Designing a minibinder against a RelE/ParE family toxin

The target is a type II toxin-antitoxin system RelE/ParE family toxin from a Chloroflexia bacterium.

Target sequence: MMSNIEFRVSPRAEQDLAAIRNYTRKTWGTGQEDAYALVIRNAFGRIQAFPEIGRRVSEQRPTVHELVLEYPTIVYQYAANTVTILRIVNPRRRRKH

Starting binder sequence: GISEEDIDEALKAYEKLMEENEEEFREYFPFFDKEEMARAFKGFLKSLLKKGGEKMLEEFMKKMKGITSIAEANELFQKFHNAAWRLAEEEED

The predicted pose of the binder on its target:
């Protein structure tokens, strides 16, 4: 039974979200900004419902998980009945040559 | 093309899905009410039309009609969101 998962968004993740929303609005308009916000909120809901849904990042940080959705990837920590969103990462398709 | 009646029909289908799956909906969206989600859904349809054109929106709406759970709908949102963003990035070149 999951009843009282504490859910937090870190200052860095807030910056990530603001950057994604700002870029999306400037490039594609408010409709697209709202649509991406829906997808991100959906991802947050999945993590709240199933905190271990994301894969573990490394043995060195055993409470850190990532949920890879392509647009976006959500990096979060789950410990002590608390989920903290750490990063919201858009993929970058560029390769350095 | 896609009419306002087609869009309204898709919106009503999503609203019905939320009503029929209220417990599941609250599990995924404890912060939103159904009216907010309906508005976001309409914005999502407009986004698909703008980025992927009428063909992409038609495909989405057709697949949405077969959806019976919130989880299925969320997966469909993610799939089409990804496809639309891939196209948008290609057009920036």
């Amino acid at each position: 039974m999951m009843s009282n998962i504490e859910f937090r968004v870190s200052p860095r993740a807030e910056q990530d979200l603001a950057a994604i929303r700002n870029y999306t609005r400037k490039t594609w308009g408010t409709g697209q900004e709202d649509a991406y916000a829906l997808v991100i909120r959906n991802a947050f809901g999945r993590i709240q419902a199933f905190p271990e849904i994301g894969r573990r990042v490394s043995e060195q940080r055993p409470t850190v998980h990532e949920l890879v959705l392509e647009y976006p990837t959500i990096v979060y920590q789950y410990a002590a009945n608390t989920v903290t969103i750490l990063r919201i990462v858009n993929p970058r398709r560029r390769r350095k040559h | 093309g896609i009419s306002e009646e087609d869009i309204d029909e898709a919106l009503k289908a999503y609203e019905k899905l939320m009503e029929e799956n209220e417990e599941e909906f609250r599990e995924y969206f404890p912060f939103f009410d159904k009216e907010e989600m309906a508005r976001a859904f309409k914005g999502f349809l407009k986004s698909l039309l703008k980025k992927g054109g009428e063909k992409m929106l038609e495909e989405f709406m057709k697949k949405m009609k077969g959806i019976t759970s919130i989880a299925e709908a969320n997966e469909l949102f993610q799939k089409f969101h990804n496809a639309a963003w891939r196209l948008a990035e290609e057009e920036e070149d």

All structures and binding outcomes here are computed predictions, and none comes from a laboratory measurement.

Q: With the starting binder as the template, meaning the best design so far, what do Arg86Met and Glu92Phe in helix 4 do?

A: Predicted affinity is lower, so the template stays. Two charged side chains become hydrophobic, but neither design can be placed reliably on the target, leaving no contacts to explain the loss.

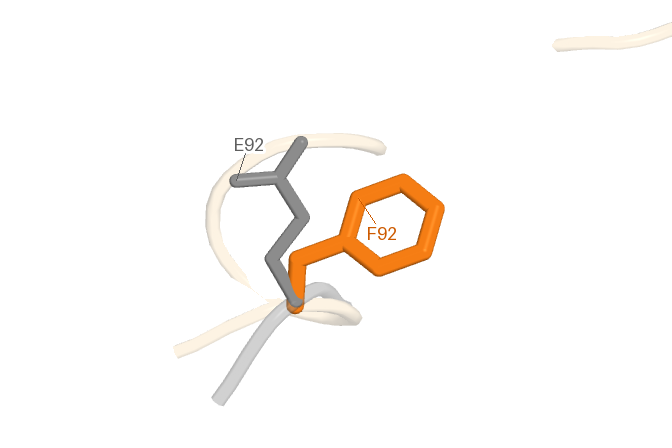
Glu92Phe, with the old binder overlaid on the new pose, the old side chain gray and the new orange; target residues, blue in close-ups, are too distant to appear. The close-ups each come from a single predicted structure, whose polar contacts are dashed; the text goes by what most predictions agree on, which may be fewer bonds.

Q: What about Asn82Ala, also in helix 4?

A: It is expected to hurt and is dropped. Alanine lacks the hydrogen-bonding amide of asparagine, though with both poses uncertain no lost partner can be named.

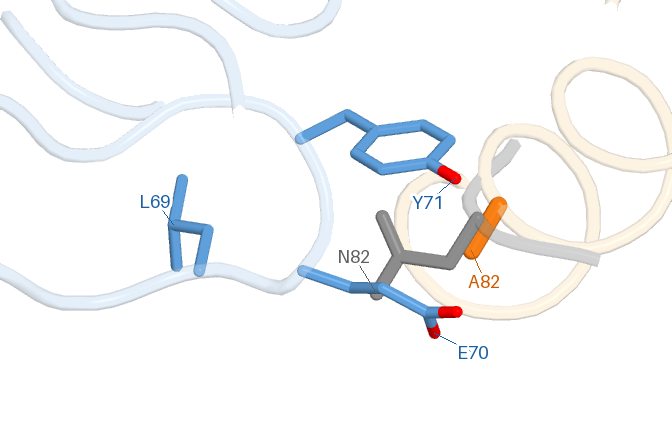
Asn82Ala beside target Leu69, Glu70 and Tyr71.

Q: How do Phe77Ile and Glu92Asp in the same helix fare?

A: Computed binding is about the same, and the template is retained. Binder Ile77 rests against target Leu38, while Asp92 finds no lasting partner. The template has no dependable pose for comparison.

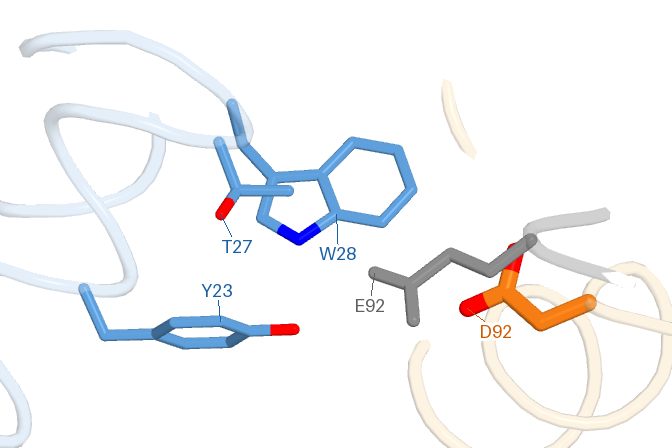
Glu92Asp with target Tyr23, Thr27 and Trp28.

Q: What follows from Trp85Met in helix 4?

A: The modelled interaction gets stronger, and this becomes the template. Where the old placement was uncertain, binder Met85 now lies against target Tyr36 and Tyr71. A flexible hydrophobic chain may fit these rings more easily than a broad, rigid tryptophan.

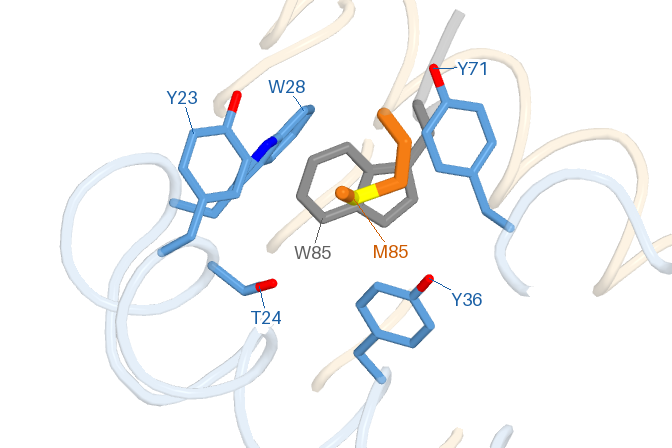
Trp85Met among target Tyr23, Thr24, Trp28, Tyr36 and Tyr71.

Q: What happens with Met37Thr in helix 2 plus Asn74Gln, His81Phe and Ala88Met in helix 4?

A: Predicted affinity is higher, and all four are carried forward. Binder His81 touched target Tyr36 and Tyr71 and hydrogen-bonded to the latter's backbone. Phe81 gives up that bond but keeps both tyrosines and adds target Ala35 and Val39, a patch suited to a nonpolar ring.

Binder Met88 keeps target Trp28 and adds Gln32. At two previously unengaged positions, Gln74 meets target Asn42 and Thr37 grazes target Leu38 and Arg41. Binder Phe32 loses target Arg41, while binder Asn82 and Glu92 lose hydrogen bonds to the target's Tyr71 backbone and Tyr23, respectively. Broader packing may outweigh these losses, but no single substitution can take the credit.

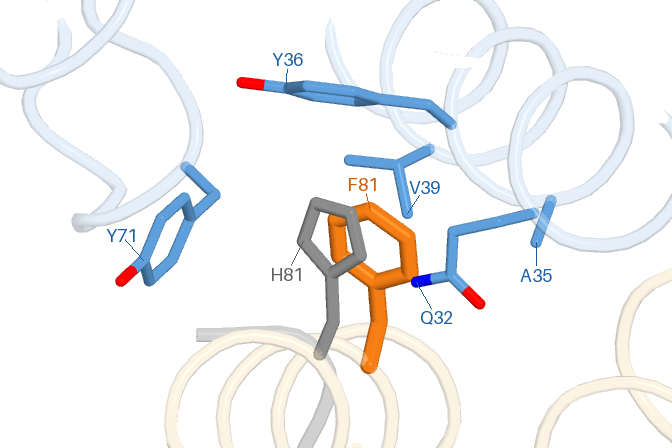
His81Phe with target Gln32, Ala35, Tyr36, Val39 and Tyr71.

Q: How does the template respond to Pro30Met in helix 1 and Phe81Leu in helix 4?

A: Computed binding goes down sharply, and both are discarded. Binder Leu81 touches target Leu38 and Val39 but loses Ala35 and both tyrosines, and Met30 loses proline's faint contact with target Gln48. The binder shifts, making new contacts with target Phe7 and Val9 while breaking the salt bridge from its Glu36 to target Arg41. The missing ring is a plausible cause, though it is not tested alone.

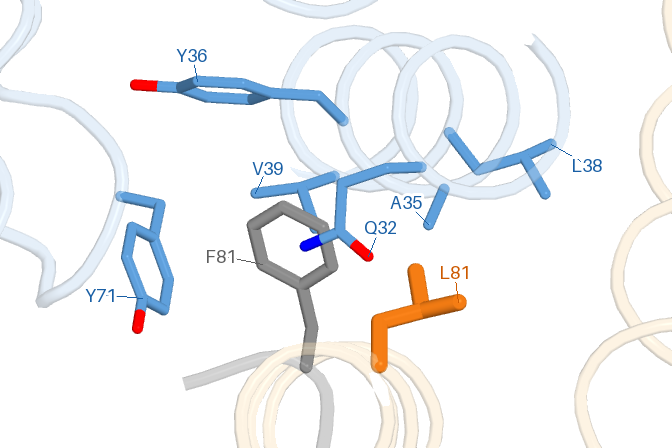
Phe81Leu near target Ala35, Tyr36, Leu38, Val39 and Tyr71.

Q: And Pro30Lys in helix 1 with Ala84Ser in helix 4?

A: The pair is predicted to boost binding and joins the template. Binder Ala84 only brushed target Gln32, whereas the Ser84 hydroxyl hydrogen-bonds to it, and binder Phe81 now reaches it too. Lys30 skims target Gln48 as proline did. The new bond is the more visible explanation, but either substitution could contribute.

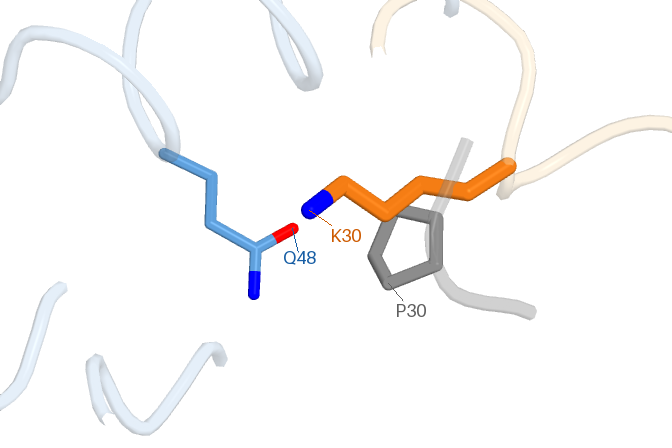
Pro30Lys beside target Gln48.

Q: What does Lys30Gln do at that helix 1 position?

A: Predicted affinity is essentially unchanged, so lysine stays. Both side chains only graze target Gln48, suggesting that the positive charge matters little here.

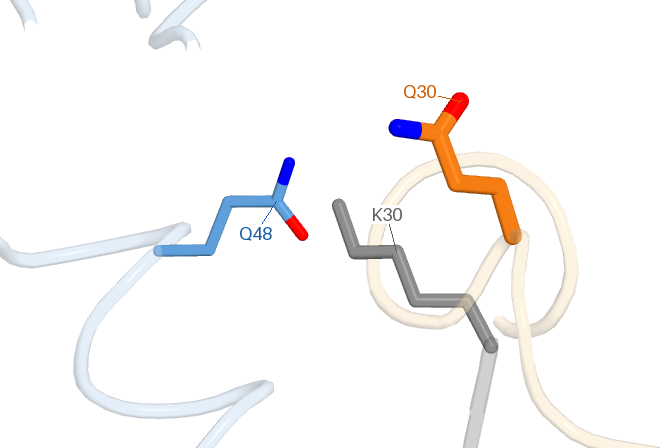
Lys30Gln beside target Gln48.

Q: What comes of Gln74Met, Phe81Met, Arg86Gly and Glu89Gln, all in helix 4?

A: The modelled interaction gets far weaker, and the step is rejected. In the template, Gln74 meets target Asn42, Phe81 covers the hydrophobic patch, Arg86 forms a salt bridge with target Glu70, and Glu89 touches target Trp28 and hydrogen-bonds to target Tyr71. The variant has no reliable pose. Losing a ring and a charge pair while adding a helix-loosening glycine could explain this, but the effects cannot be separated.

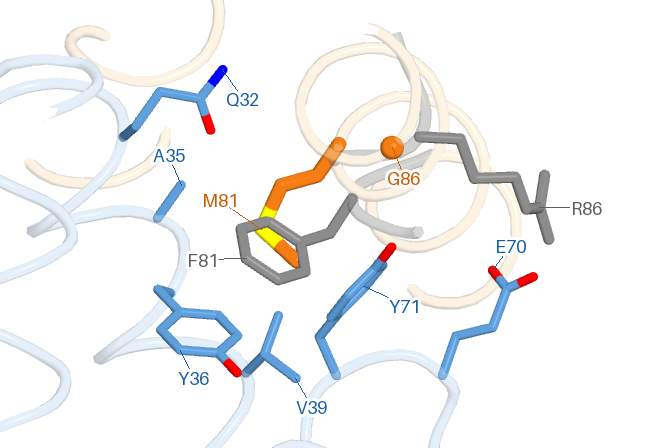
Phe81Met and Arg86Gly with target Ala35, Tyr36, Val39, Glu70 and Tyr71.

Q: What comes of Tyr28Thr in helix 1 and Glu36Leu in helix 2?

A: Computed binding goes up, giving a new template. Binder Tyr28 made only glancing contact with target Gly45 and Arg46, while the smaller Thr28 settles against target Phe7 and Phe44. Leu36 trades the salt bridge to target Arg41 for packing along target Asp34, Ala37, Leu38 and Arg41.

Binder Phe25, Glu27 and Phe32 gain target Gly45, Gln48 and Leu17, respectively, although binder Phe31 loses target Phe44. Together the substitutions seem to let this region sit more snugly.

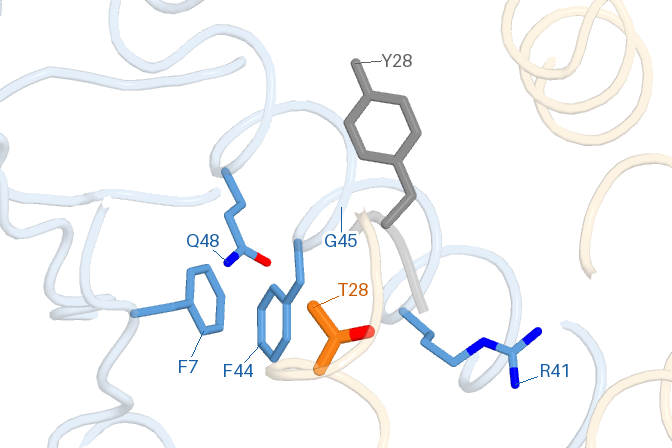
Tyr28Thr with target Phe7, Arg41, Phe44, Gly45 and Gln48, the old binder overlaid on the new pose.

Q: How does Glu27Ser in helix 1 fare?

A: It is predicted to diminish binding and is not kept. Binder Glu27 lies against target Phe7 and Gln48, whereas serine, probably too short, holds neither. Binder Phe25, Thr28 and Phe32 lose contacts too, so glutamate may help seat the whole segment.

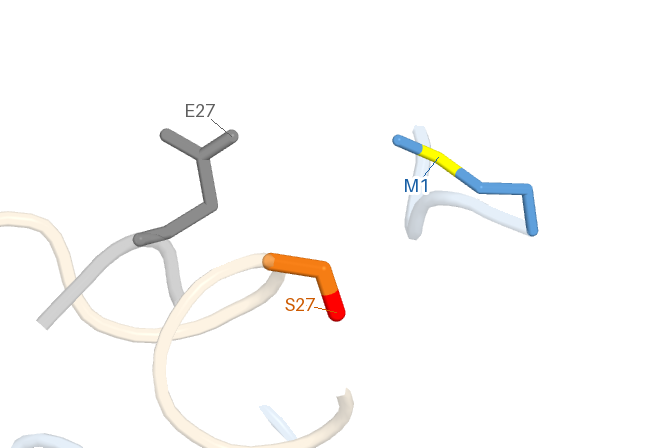
Glu27Ser with target Met1, the old binder overlaid on the new pose.

Q: What is the effect of Asn82Ser with Met85Ile in helix 4?

A: Predicted affinity is lower, and the template stands. Binder Ser82 still touches target Glu70 and Tyr71 but lacks asparagine's hydrogen bond to the target's Leu69 backbone. Ile85 retains target Trp28 and Tyr71 but loses Gln32, and contacts around helix 1 rearrange. Shorter reach at either position may be responsible.

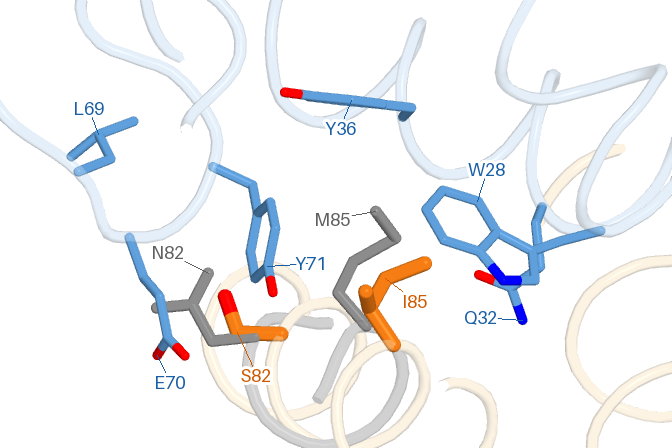
Met85Ile and Asn82Ser with target Trp28, Gln32, Leu69, Glu70 and Tyr71.

Q: What if Arg39Tyr, Ala40Arg and Ser47His in helix 2 accompany Met85Val in helix 4?

A: Computed binding falls steeply, and none is adopted. The template's Arg39 forms a salt bridge with target Asp34, despite the like charge of target Arg21 nearby. Its Ala40 fits against target Asp34 and Leu38, its Ser47 hydrogen-bonds to target Gln32, and its Met85 meets target Trp28, Gln32 and Tyr71. The variant cannot be placed with confidence, so crowding at position 40 and loss of the salt bridge are only possible causes.

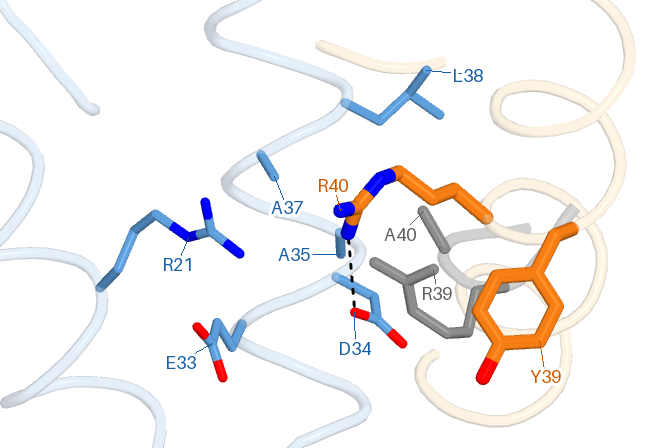
Ala40Arg and Arg39Tyr near target Arg21, Asp34 and Leu38.

Q: What does Thr37Glu in helix 2 do?

A: The modelled interaction gets weaker, so threonine remains. In this template, Thr37 hydrogen-bonds to target Arg41. Glutamate might seem a natural partner for arginine, yet it lies against target Leu38 instead, and helix 1 loses several contacts. Exchanging a hydrogen bond for a charge beside a nonpolar residue is probably unfavorable.

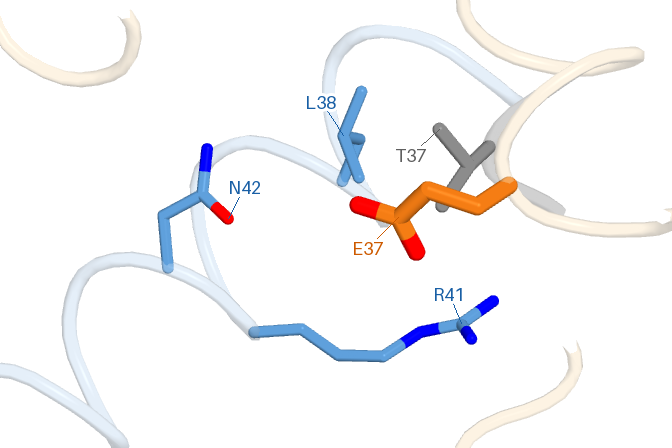
Thr37Glu with target Leu38, Arg41 and Asn42.

Q: What happens when Thr28Tyr restores the original helix 1 residue?

A: The reversal is expected to hurt and is set aside. Binder Tyr28 touches target Ala49 in place of Phe7 and Phe44. Binder Phe25 loses target Gly45, and binder Phe32 loses target Leu17 and Arg41. This step isolates position 28 and supports a benefit from threonine itself, perhaps because tyrosine is too large for the same spot.

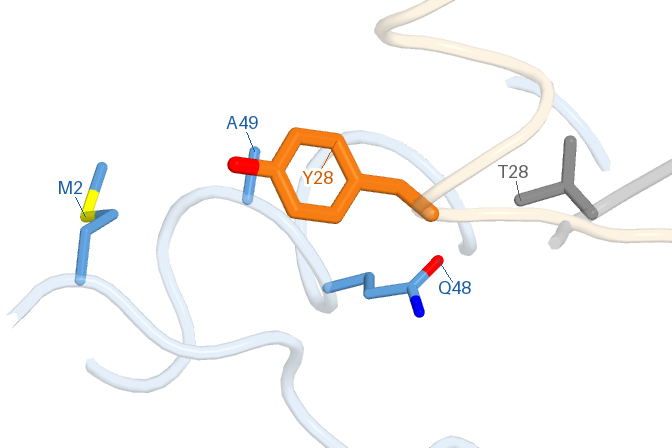
Thr28Tyr with target Met2, Gln48 and Ala49, the old binder overlaid on the new pose.

Q: And Thr28Tyr together with Gln78Glu in helix 4?

A: Computed binding goes down, leaving the template as it is. Binder Gln78 hydrogen-bonds to the backbone of target Leu69 and Tyr71. Glu78, which lacks the amide donor, forms a salt bridge with target Arg46 instead. The pose moves, and binder Tyr28 merely brushes target Gly45. Since Thr28Tyr is unfavorable alone, glutamate's share is unclear, but its salt bridge does not rescue the design.

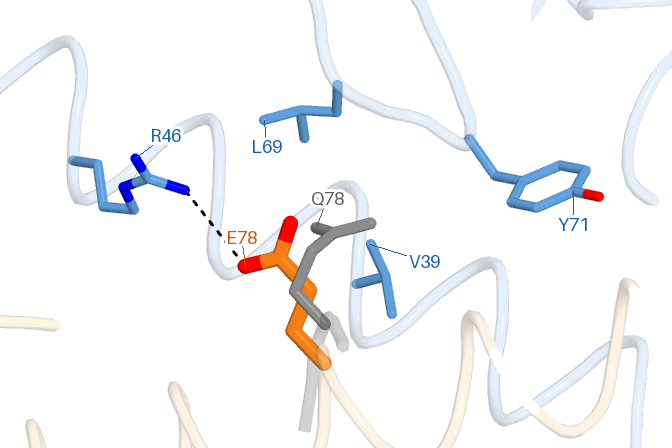
Gln78Glu with target Val39, Arg46, Leu69 and Tyr71.

Q: How about Thr28Tyr with Asn82Ala in helix 4?

A: Predicted affinity is far lower, and the pair is dropped. The binder shifts, with Tyr28 scarcely reaching target Ala49. Ala82 keeps target Glu70 and Tyr71 but loses the hydrogen bond to the target's Leu69 backbone. The decline exceeds that of Thr28Tyr alone, suggesting that the asparagine amide helps anchor helix 4.

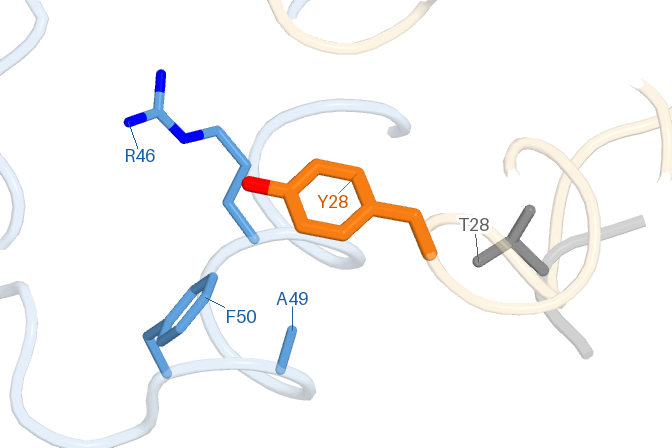
Thr28Tyr with target Arg46, Ala49 and Phe50, the old binder overlaid on the new pose.

Q: What do Phe41Thr in helix 2 and Glu75Asp in helix 4 bring?

A: They are predicted to diminish binding and are left out. Neither original residue holds the target steadily. Binder Thr41 now grazes target Leu38, and Asp75 forms a salt bridge with target Arg46. The pose changes, however, with binder Phe29 gaining contacts as Phe25, Glu27 and Thr28 lose some. Phe41 may support the binder's own fold, or the new bridge may pull it out of place.

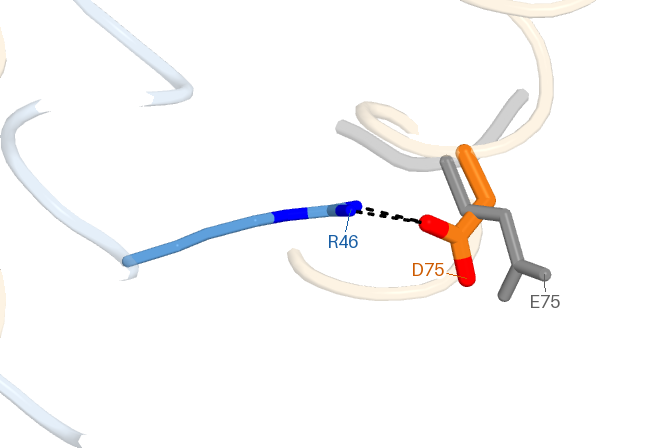
Glu75Asp beside target Arg46.

Q: What results from Leu11Ile with Thr28Tyr, both in helix 1?

A: The modelled interaction gets weaker, and the template is kept. Neither side chain at binder position 11 engages the target consistently. Tyr28 again exchanges target Phe7 and Phe44 for Ala49, and neighboring contacts fall away, so the tyrosine may be enough to explain the result.

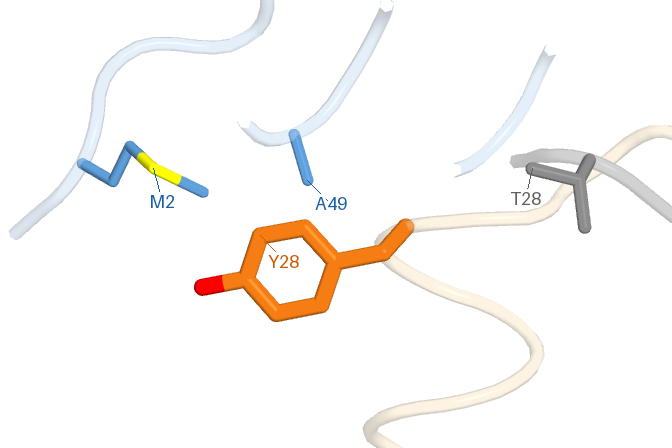
Thr28Tyr with target Met2 and Ala49, the old binder overlaid on the new pose.

Q: Which design is best overall?

A: It carries Tyr28Thr, Pro30Lys, Glu36Leu, Met37Thr, Asn74Gln, His81Phe, Ala84Ser, Trp85Met and Ala88Met. Its predicted affinity is far higher than the starting binder's, and its interface is modelled with confidence.

Final binder sequence: GISEEDIDEALKAYEKLMEENEEEFRETFKFFDKELTARAFKGFLKSLLKKGGEKMLEEFMKKMKGITSIAEAQELFQKFFNASMRLMEEEED

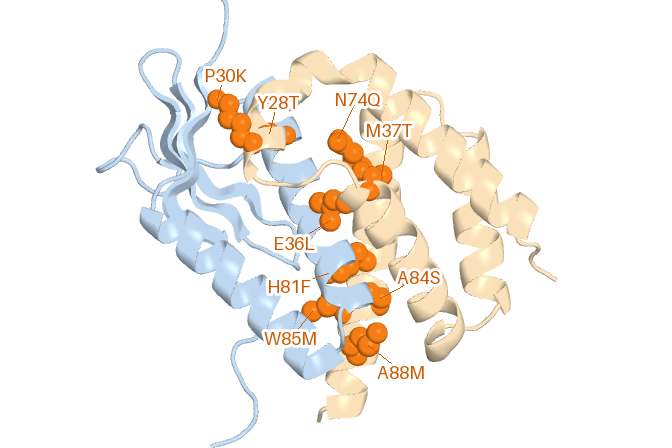
The final complex, with the target pale blue, the binder pale orange and side chains that differ from the start as orange spheres.

Q: What does this target want from a binder?

A: The predictions favor a hydrophobic face on helix 4, with an aromatic Phe81 against target Ala35, Tyr36, Val39 and Tyr71, and flexible methionines at 85 and 88 against target Trp28 and Gln32. Polar binder residues surround it: Gln78 and Asn82 bond to the target backbone around Leu69, Gln74 to target Asn42, and Ser84 to target Gln32, while Arg86 pairs with target Glu70.

On helix 1, they favor a compact Thr28 against target Phe7 and Phe44, beside a long Glu27. On helix 2, the preferred design has nonpolar Leu36 and small Ala40 against target Leu38, Thr37 bonded to target Arg41, and Arg39 paired with target Asp34.

The predictions argue against tyrosine at binder position 28, serine at 27, glutamate at 37 and a shortened side chain at 82. Replacing Phe81 or putting a branched residue at 85 also looks unfavorable, though that evidence comes only from combined substitutions. Neither step that adds a salt bridge to target Arg46 improves computed binding, so a new charge pair is best judged alongside the contacts lost with it.